# Shaping a minibinder against a Photobacterium alpha/beta hydrolase

The starting design is an 83-residue helical minibinder that rests three helices and its C-terminus against an alpha/beta hydrolase from Photobacterium, possibly a single domain of that protein.

Target sequence: MKILAIPGKMPITEKWLYKILSATDWDSSAIEMHRFEAWSSDEAFSVNQEITYLPSGHYDVVITKSIGCLITLKAQNKISWNRLVLIGVAWSLFSESERQLLGELEEKALPVLIIQEKHDPFGTYAEISEQVIAKDHIRCIEVEGDRHQYTDTVAIGKLINQWINETQPAVLL

Starting binder sequence: SADLTPKELAQIGRFAKEMASEGFDEWLQEAKDNGDIIPKDIEADIATFQALARRFVANPEKRSKDELSIMAVLREKLMKFML

In silico complex, binder last:
């Protein structure tokens, strides 16, 4: 199992993402936590610049938050996955072309989980789920919240575990 | 502002409720305790938006066009910082 975790823009989201991962069944040795170069430099945060610093390769799971969701969607020529988890998609900040990247995930026929707060100020669950309701491989799960903080990390980790187990091929059936 | 769509106005309202909350203040303090650096201009913008947000939450029907315009600009800036 090889997992890439991509946090949000603020360093505190790394700590938050570790809390979610600790509530999953995955071993900490399987997890590669990405840290943005802007966290250790004087340069302003830039999506296109941070994409250049991402690892290249294939991961069994990619888990990402907020700006990390956009970075991952824009980095599909560098990173591939078997399963993708998007937490807190900042839909209202996506350009039209960036919004199309979300819909185009369906063409990969790979499982995608979106976890979105009901009243997320950057994009509500209703706004996101409307975009993917007709997609076969994209599931959107509502969580309570209105702060873009996703504070029930244990519940989120359990939702991710349940989804992974439901979307795994029947092992050797 | 007469230029805001109903959707944009709803987005400002949801952000105002978030920014005016004790939960936001607690989260911001947690980020500072974690060692996150909040630029001085961002701290000033947060304080400005929170003052406007409290007015919005208290009386959403009597919103000044100027206040809504400032809130729209600050919302976009602050959202980009907190992504």
């Amino acid at each position: 199992m090889k997992i890439l975790a991509i946090p949000g823009k603020m360093p505190i989201t790394e700590k938050w993402l570790y809390k979610i991962l600790s509530a999953t069944d995955w071993d900490s040795s399987a997890i590669e936590m990405h840290r943005f170069e802007a966290w250790s430099s004087d340069e302003a945060f830039s999506v296109n610049q941070e994409i250049t610093y991402l690892p290249s390769g294939h991961y069994d799971v990619v888990i990402t938050k907020s700006i990390g969701c956009l970075i991952t969607l824009k980095a599909q020529n560098k990173i591939s996955w078997n399963r993708l988890v998007l937490i807190g998609v900042a839909w209202s900040l996506f350009s039209e072309s960036e919004r199309q990247l979300l819909g185009e995930l369906e063409e990969k026929a790979l499982p995608v989980l979106i976890i979105q707060e009901k009243h997320d100020p950057f994009g509500t669950y209703a706004e996101i789920s409307e975009q993917v309701i007709a997609k076969d491989h994209i599931r959107c799960i509502e969580v309570e919240g209105d702060r873009h903080q996703y504070t029930d990390t244990v519940a989120i980790g359990k939702l991710i575990n349940q989804w992974i187990n439901e979307t795994q091929p029947a092992v050797l059936l | 502002s007469a230029d805001l769509t109903p959707k944009e106005l709803a987005q400002i309202g949801r952000f105002a409720k978030e920014m005016a909350s004790e939960g936001f203040d607690e989260w911001l303090q947690e980020a500072k305790d974690n060692g996150d650096i909040i630029p001085k201009d961002i701290e000033a913008d947060i304080a400005t938006f929170q003052a406007l947000a409290r007015r919005f939450v208290a009386n959403p029907e009597k919103r000044s066009k100027d206040e809504l315009s400032i809130m729209a600009v600050l919302r976009e800036k602050l959202m980009k910082f907190m992504l």

Binder helix 1 lies by target Phe122, Thr124, Glu127 and Arg147. Helix 2 and the following loop cover target Met10, Pro11 and Ile12, while helix 4 and the terminal residue meet target Lys9, Ile67, Leu93 and Phe122.

All structures and outcomes here come from a computer model, with nothing measured. Each step makes one substitution in the binder and is compared with the parent, the best design up to that point.

## Helices 2 and 4

Step 1. What does p.Asn34His do in helix 2, where the asparagine rests against target Ile12?

Result: It is predicted to diminish binding sharply, and the model cannot place the binder with confidence. An imidazole ring may be too bulky here, or may lack the amide's hydrogen-bonding pattern.

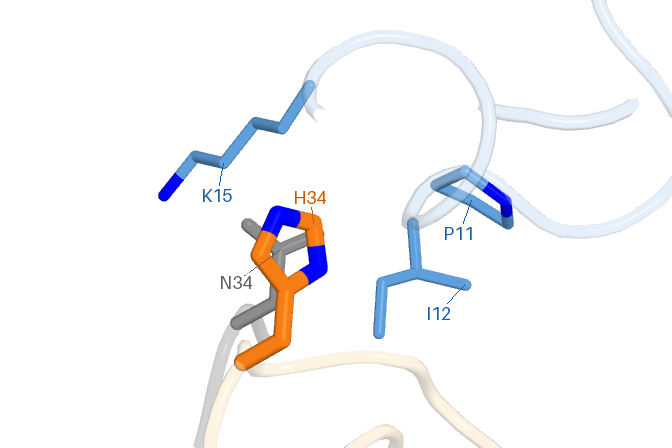
Close-up of p.Asn34His, with the old side chain gray, the new one orange, and target Pro11, Ile12 and Lys15 blue. Each close-up shows one of several predicted models, with close polar atoms joined by dashes; some don't hold up in repeat predictions, and the text doesn't count them.

Step 2. Met79 of helix 4 touches target Leu93 and Phe122. How does p.Met79Ile compare?

Result: The variant is inferior by the score. Isoleucine keeps both contacts and binder Arg14 reaches target His119, but binder Leu83 loses its backbone hydrogen bond with target Ile67. A stiff, branched side chain may nudge the C-terminus out of position.

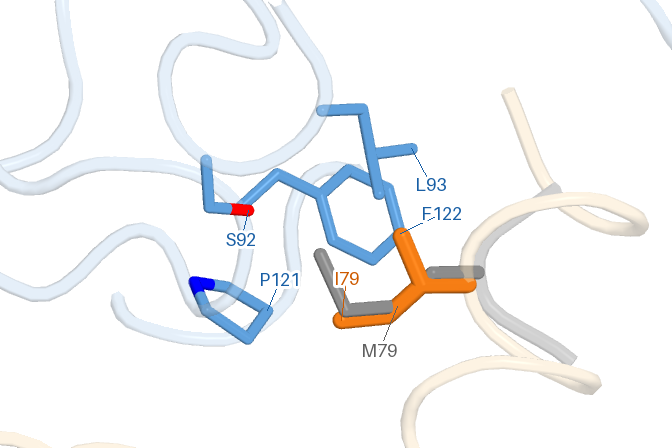
Position 79 in p.Met79Ile, with target Ser92, Leu93, Pro121 and Phe122.

Step 3. Binder Phe81 lies against target Met10. What follows from p.Phe81Ile?

Result: The predicted effect is strongly negative, and no reliable complex emerges. Aromatic faces pair well with methionine, and the smaller isoleucine probably cannot supply the same surface.

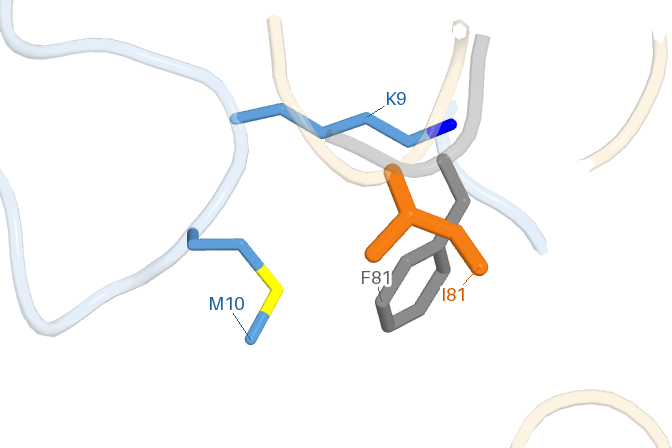
The p.Phe81Ile substitution beside target Lys9 and Met10.

Step 4. Binder Lys80 touches target Leu93, and its backbone hydrogen-bonds to target Lys9. What about p.Lys80Arg?

Result: This is expected to help, and the variant becomes the parent. The bond to Lys9 stays, while the Leu93 contact drops out of this model. Arginine keeps the charge and offers more hydrogen-bond donors, but no new contact explains the gain.

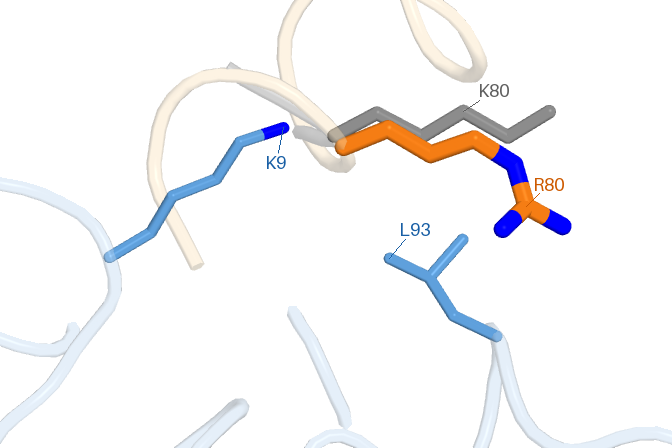
Target Lys9 and Leu93 around p.Lys80Arg.

## Around target Lys9, Met10 and Ile12

Step 5. Trp27 of helix 2 spans target Met10, Ile12 and Gln149. How does p.Trp27Asp fare?

Result: It is expected to be a far weaker binder, with no dependable docking position. Replacing a broad ring with a small charged group likely leaves a gap beside two hydrophobic residues.

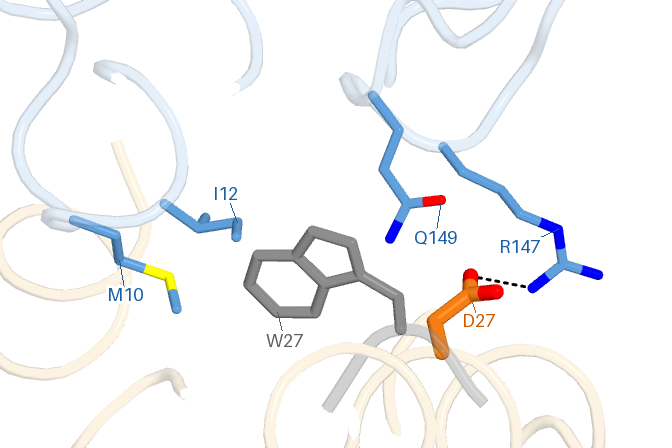
View of p.Trp27Asp with target Met10, Ile12, Arg147 and Gln149.

Step 6. What happens with p.Asn34Gly, which removes the binder side chain lying against target Ile12?

Result: The change is expected to hurt badly, and the binder's placement becomes uncertain. Since histidine also fares poorly, the site seems to need asparagine's particular size and polarity.

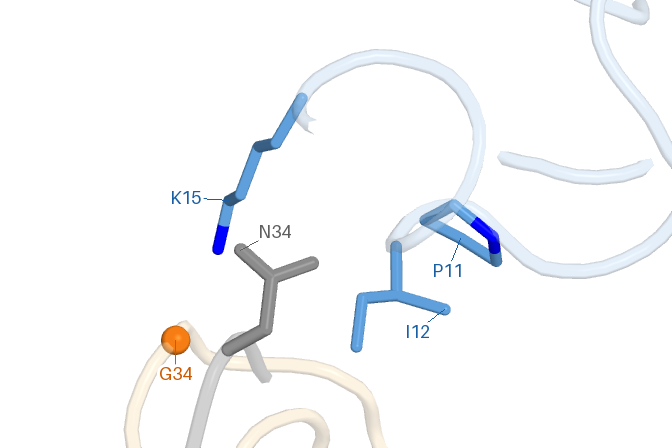
Target Pro11, Ile12 and Lys15 near p.Asn34Gly.

Step 7. Binder Arg80 bonds to target Lys9 through its backbone. What is the effect of p.Arg80His?

Result: Binding is predicted to diminish, so arginine stays. The backbone bond survives, and binder Leu83 gains a contact with target Phe122. The contacts do not account for the decline, though histidine's shorter reach and mostly neutral state might.

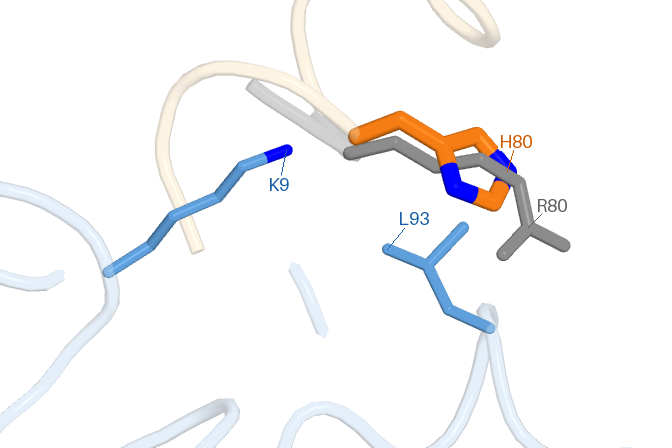
The p.Arg80His site with target Lys9 and Leu93.

Step 8. Glu30 of helix 2 only grazes target Ile12 and Lys19. What comes of p.Glu30Thr?

Result: The variant is far inferior by the score and has no trustworthy pose. Such light contacts explain little. Threonine may unsettle the helix, or remove a useful attraction to Lys19.

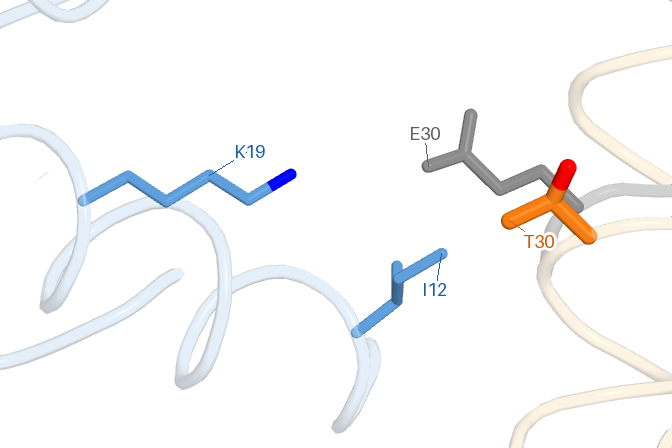
Close-up of p.Glu30Thr with target Ile12 and Lys19.

Step 9. In the loop after helix 2, Asp36 touches target Pro11 and Ile12 and hydrogen-bonds to the Ile12 backbone. Where does p.Asp36Val lead?

Result: A large negative effect is predicted, with the binding position unresolved. Valine's side chain cannot accept a hydrogen bond, which probably matters more than its hydrophobic match to these neighbors.

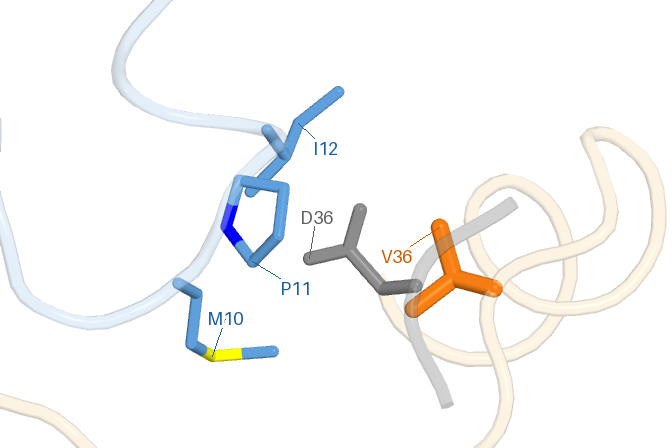
The p.Asp36Val variant laid onto the parent's pose, with target Met10, Pro11 and Ile12.

Step 10. Binder Ile38, in the same loop, just brushes target Met10. How does p.Ile38Leu turn out?

Result: It is expected to hurt greatly, and the model finds no convincing arrangement. The faint target contact does not explain this. Isoleucine's shape may instead support the loop that presents Asp36.

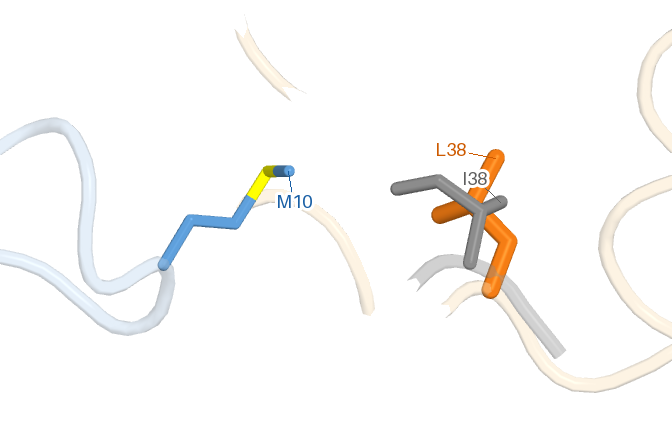
Target Met10 next to p.Ile38Leu.

Step 11. What does p.Glu30Val do to the binder position at the fringe of target Ile12 and Lys19?

Result: A much weaker binder is expected, again without a settled pose. Valine and threonine are both uncharged and branched at the beta carbon, so lost charge and poorer helix formation remain equally plausible causes.

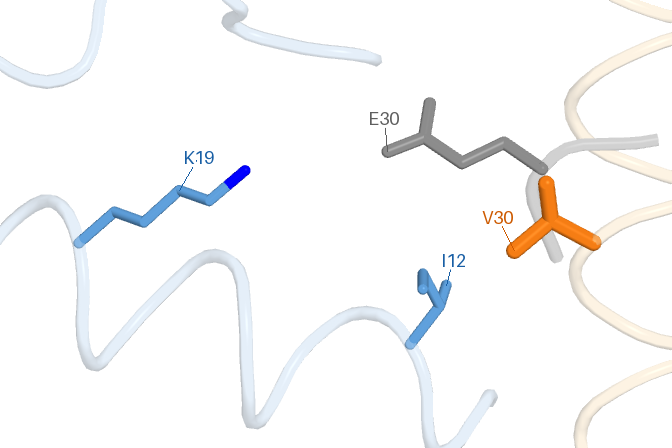
Position 30 in p.Glu30Val, with target Ile12 and Lys19.

## The C-terminus and neighboring hydrophobic surfaces

Step 12. The binder's terminal Leu83 touches target Lys9, Ile67 and Leu93, and its backbone hydrogen-bonds to Lys9, Ser66 and Ile67. What does p.Leu83Met bring?

Result: It is predicted to boost binding greatly and is carried forward alongside Arg80. Methionine keeps the hydrogen bonds and the Ile67 and Leu93 contacts, trading packing against Lys9 for target Ala90. Its longer, flexible chain probably fits this pocket better.

The rest of the binder adjusts too. Its Arg14 and Glu18 reach target Pro121 and its Lys17 forms a salt bridge with target Asp146, while its Phe15 and Met82 leave target Phe122.

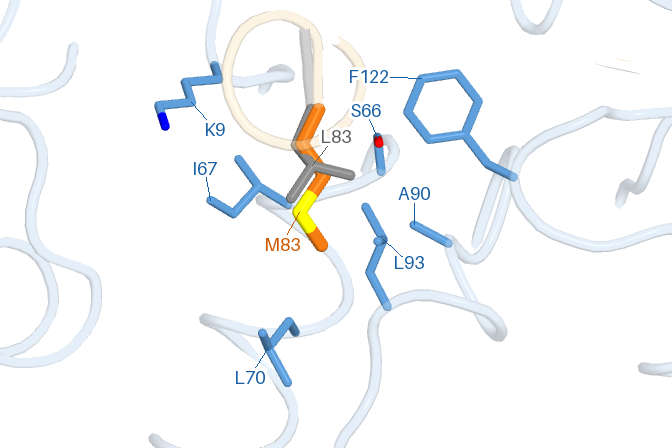
The p.Leu83Met site among target Lys9, Ser66, Ile67, Leu70, Ala90, Leu93 and Phe122.

Step 13. Binder Met79 still sits against target Leu93 and Phe122. How does p.Met79Leu compare?

Result: The predicted effect is strongly negative. Leucine keeps Phe122 but exchanges Leu93 for target Pro121. Binder Arg75 switches its hydrogen bond from target Ser92 to the Pro121 backbone, and binder Arg14 and Glu18 lose Pro121. New contacts from Arg14 to target His119 and binder Glu30 to target Ile12 do not compensate. Together with the isoleucine result, this suggests that the site prefers an unbranched chain.

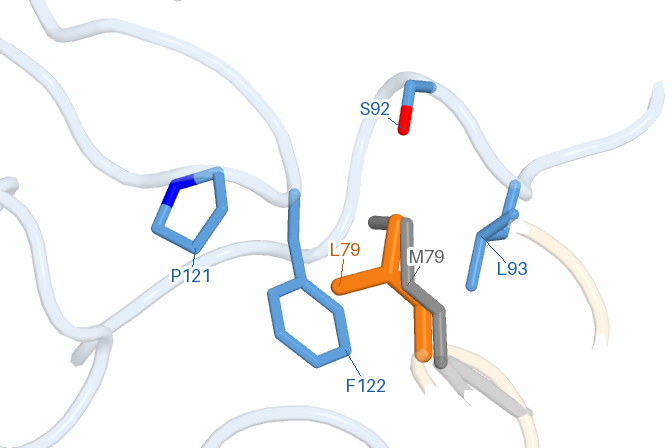
Target Ser92, Leu93, Pro121 and Phe122 around p.Met79Leu.

Step 14. What is the outcome of p.Trp27Met, where the binder's indole covers target Met10, Ile12 and Gln149?

Result: Binding is predicted to diminish steeply. Methionine retains only Gln149. Elsewhere, binder Arg14, Lys17 and Arg75 lose their links to target Pro121, Asp146 and Ser92, respectively. Like aspartate, methionine appears too small to cover the patch, so hydrophobicity alone seems insufficient.

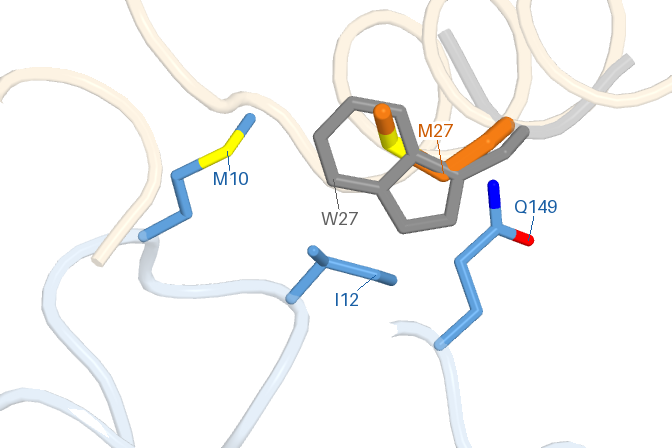
View of p.Trp27Met with target Met10, Ile12 and Gln149.

Step 15. In the current parent, Arg80 keeps its backbone bond to target Lys9, and also touches target Leu93 and hydrogen-bonds to that residue's backbone. What does p.Arg80Phe do?

Result: This variant is much inferior by the score and cannot be docked reliably. Phenylalanine has no side-chain donor, and the series at this position suggests that a long, flexible, positive residue suits it better than a ring.

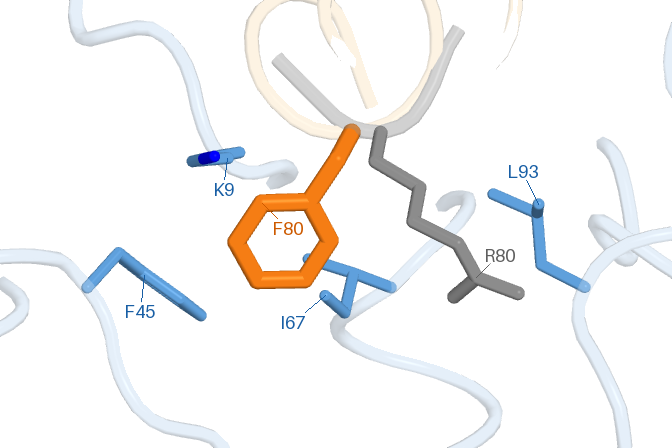
The p.Arg80Phe substitution with target Lys9, Phe45, Ile67 and Leu93.

## Helix 1

Step 16. Binder Glu18 lies against target Pro121 and Arg147, with target Asp146 nearby. How does p.Glu18Met fare?

Result: It is expected to be a stronger binder and is kept. Methionine holds both contacts and binder Phe15 regains target Phe122, although binder Arg80 loses its bond to the Leu93 backbone. A neutral chain likely suits the proline ring and the hydrocarbon part of Arg147, and avoids a like charge near Asp146.

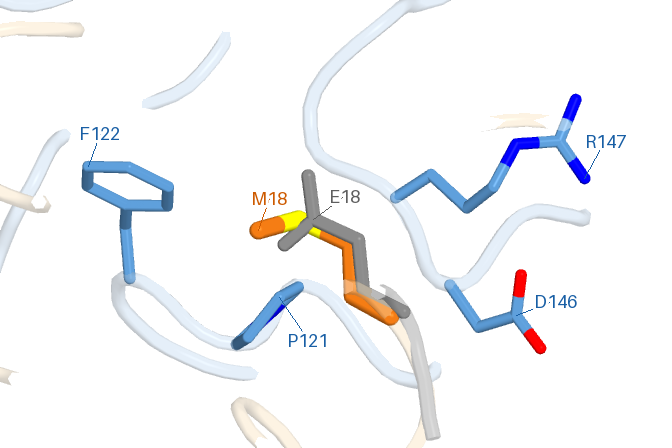
Close-up of p.Glu18Met with target Pro121, Phe122, Asp146 and Arg147.

## The whole interface

The best design overall is p.Glu18Met/p.Lys80Arg/p.Leu83Met. It is expected to be a far stronger binder than the starting design, and its interface is modelled with confidence.

Final binder sequence: SADLTPKELAQIGRFAKMMASEGFDEWLQEAKDNGDIIPKDIEADIATFQALARRFVANPEKRSKDELSIMAVLREKLMRFMM

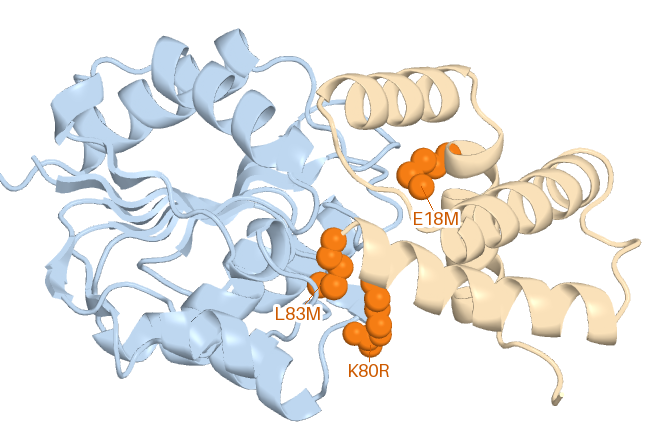
The final complex, with the target pale blue, the binder pale orange, and side chains that differ from the start as orange spheres.

Over target Met10, Pro11 and Ile12, the predictions favor large aromatics at binder positions 27 and 81, asparagine at 34, and aspartate at 36 to bond with the target backbone. They also favor keeping binder Glu30 and Ile38, although both make little contact.

Near target Leu93, the model prefers flexible methionines at binder positions 79 and 83, with the terminal backbone bonded to target Lys9, Ser66 and Ile67, and arginine at 80. In helix 1 it favors methionine at 18 against target Pro121 and Arg147. Binder Arg14 and Lys17 form salt bridges with target Glu127 and Asp146, but neither is tested by substitution.

The predictions argue against shrinking the binder's aromatics, placing branched side chains at 30, 36 or 79, putting rings at 34 or 80, and removing the side chain at 34. Even swaps among leucine, isoleucine and methionine have large predicted effects, so this target appears to select for shape as well as hydrophobicity.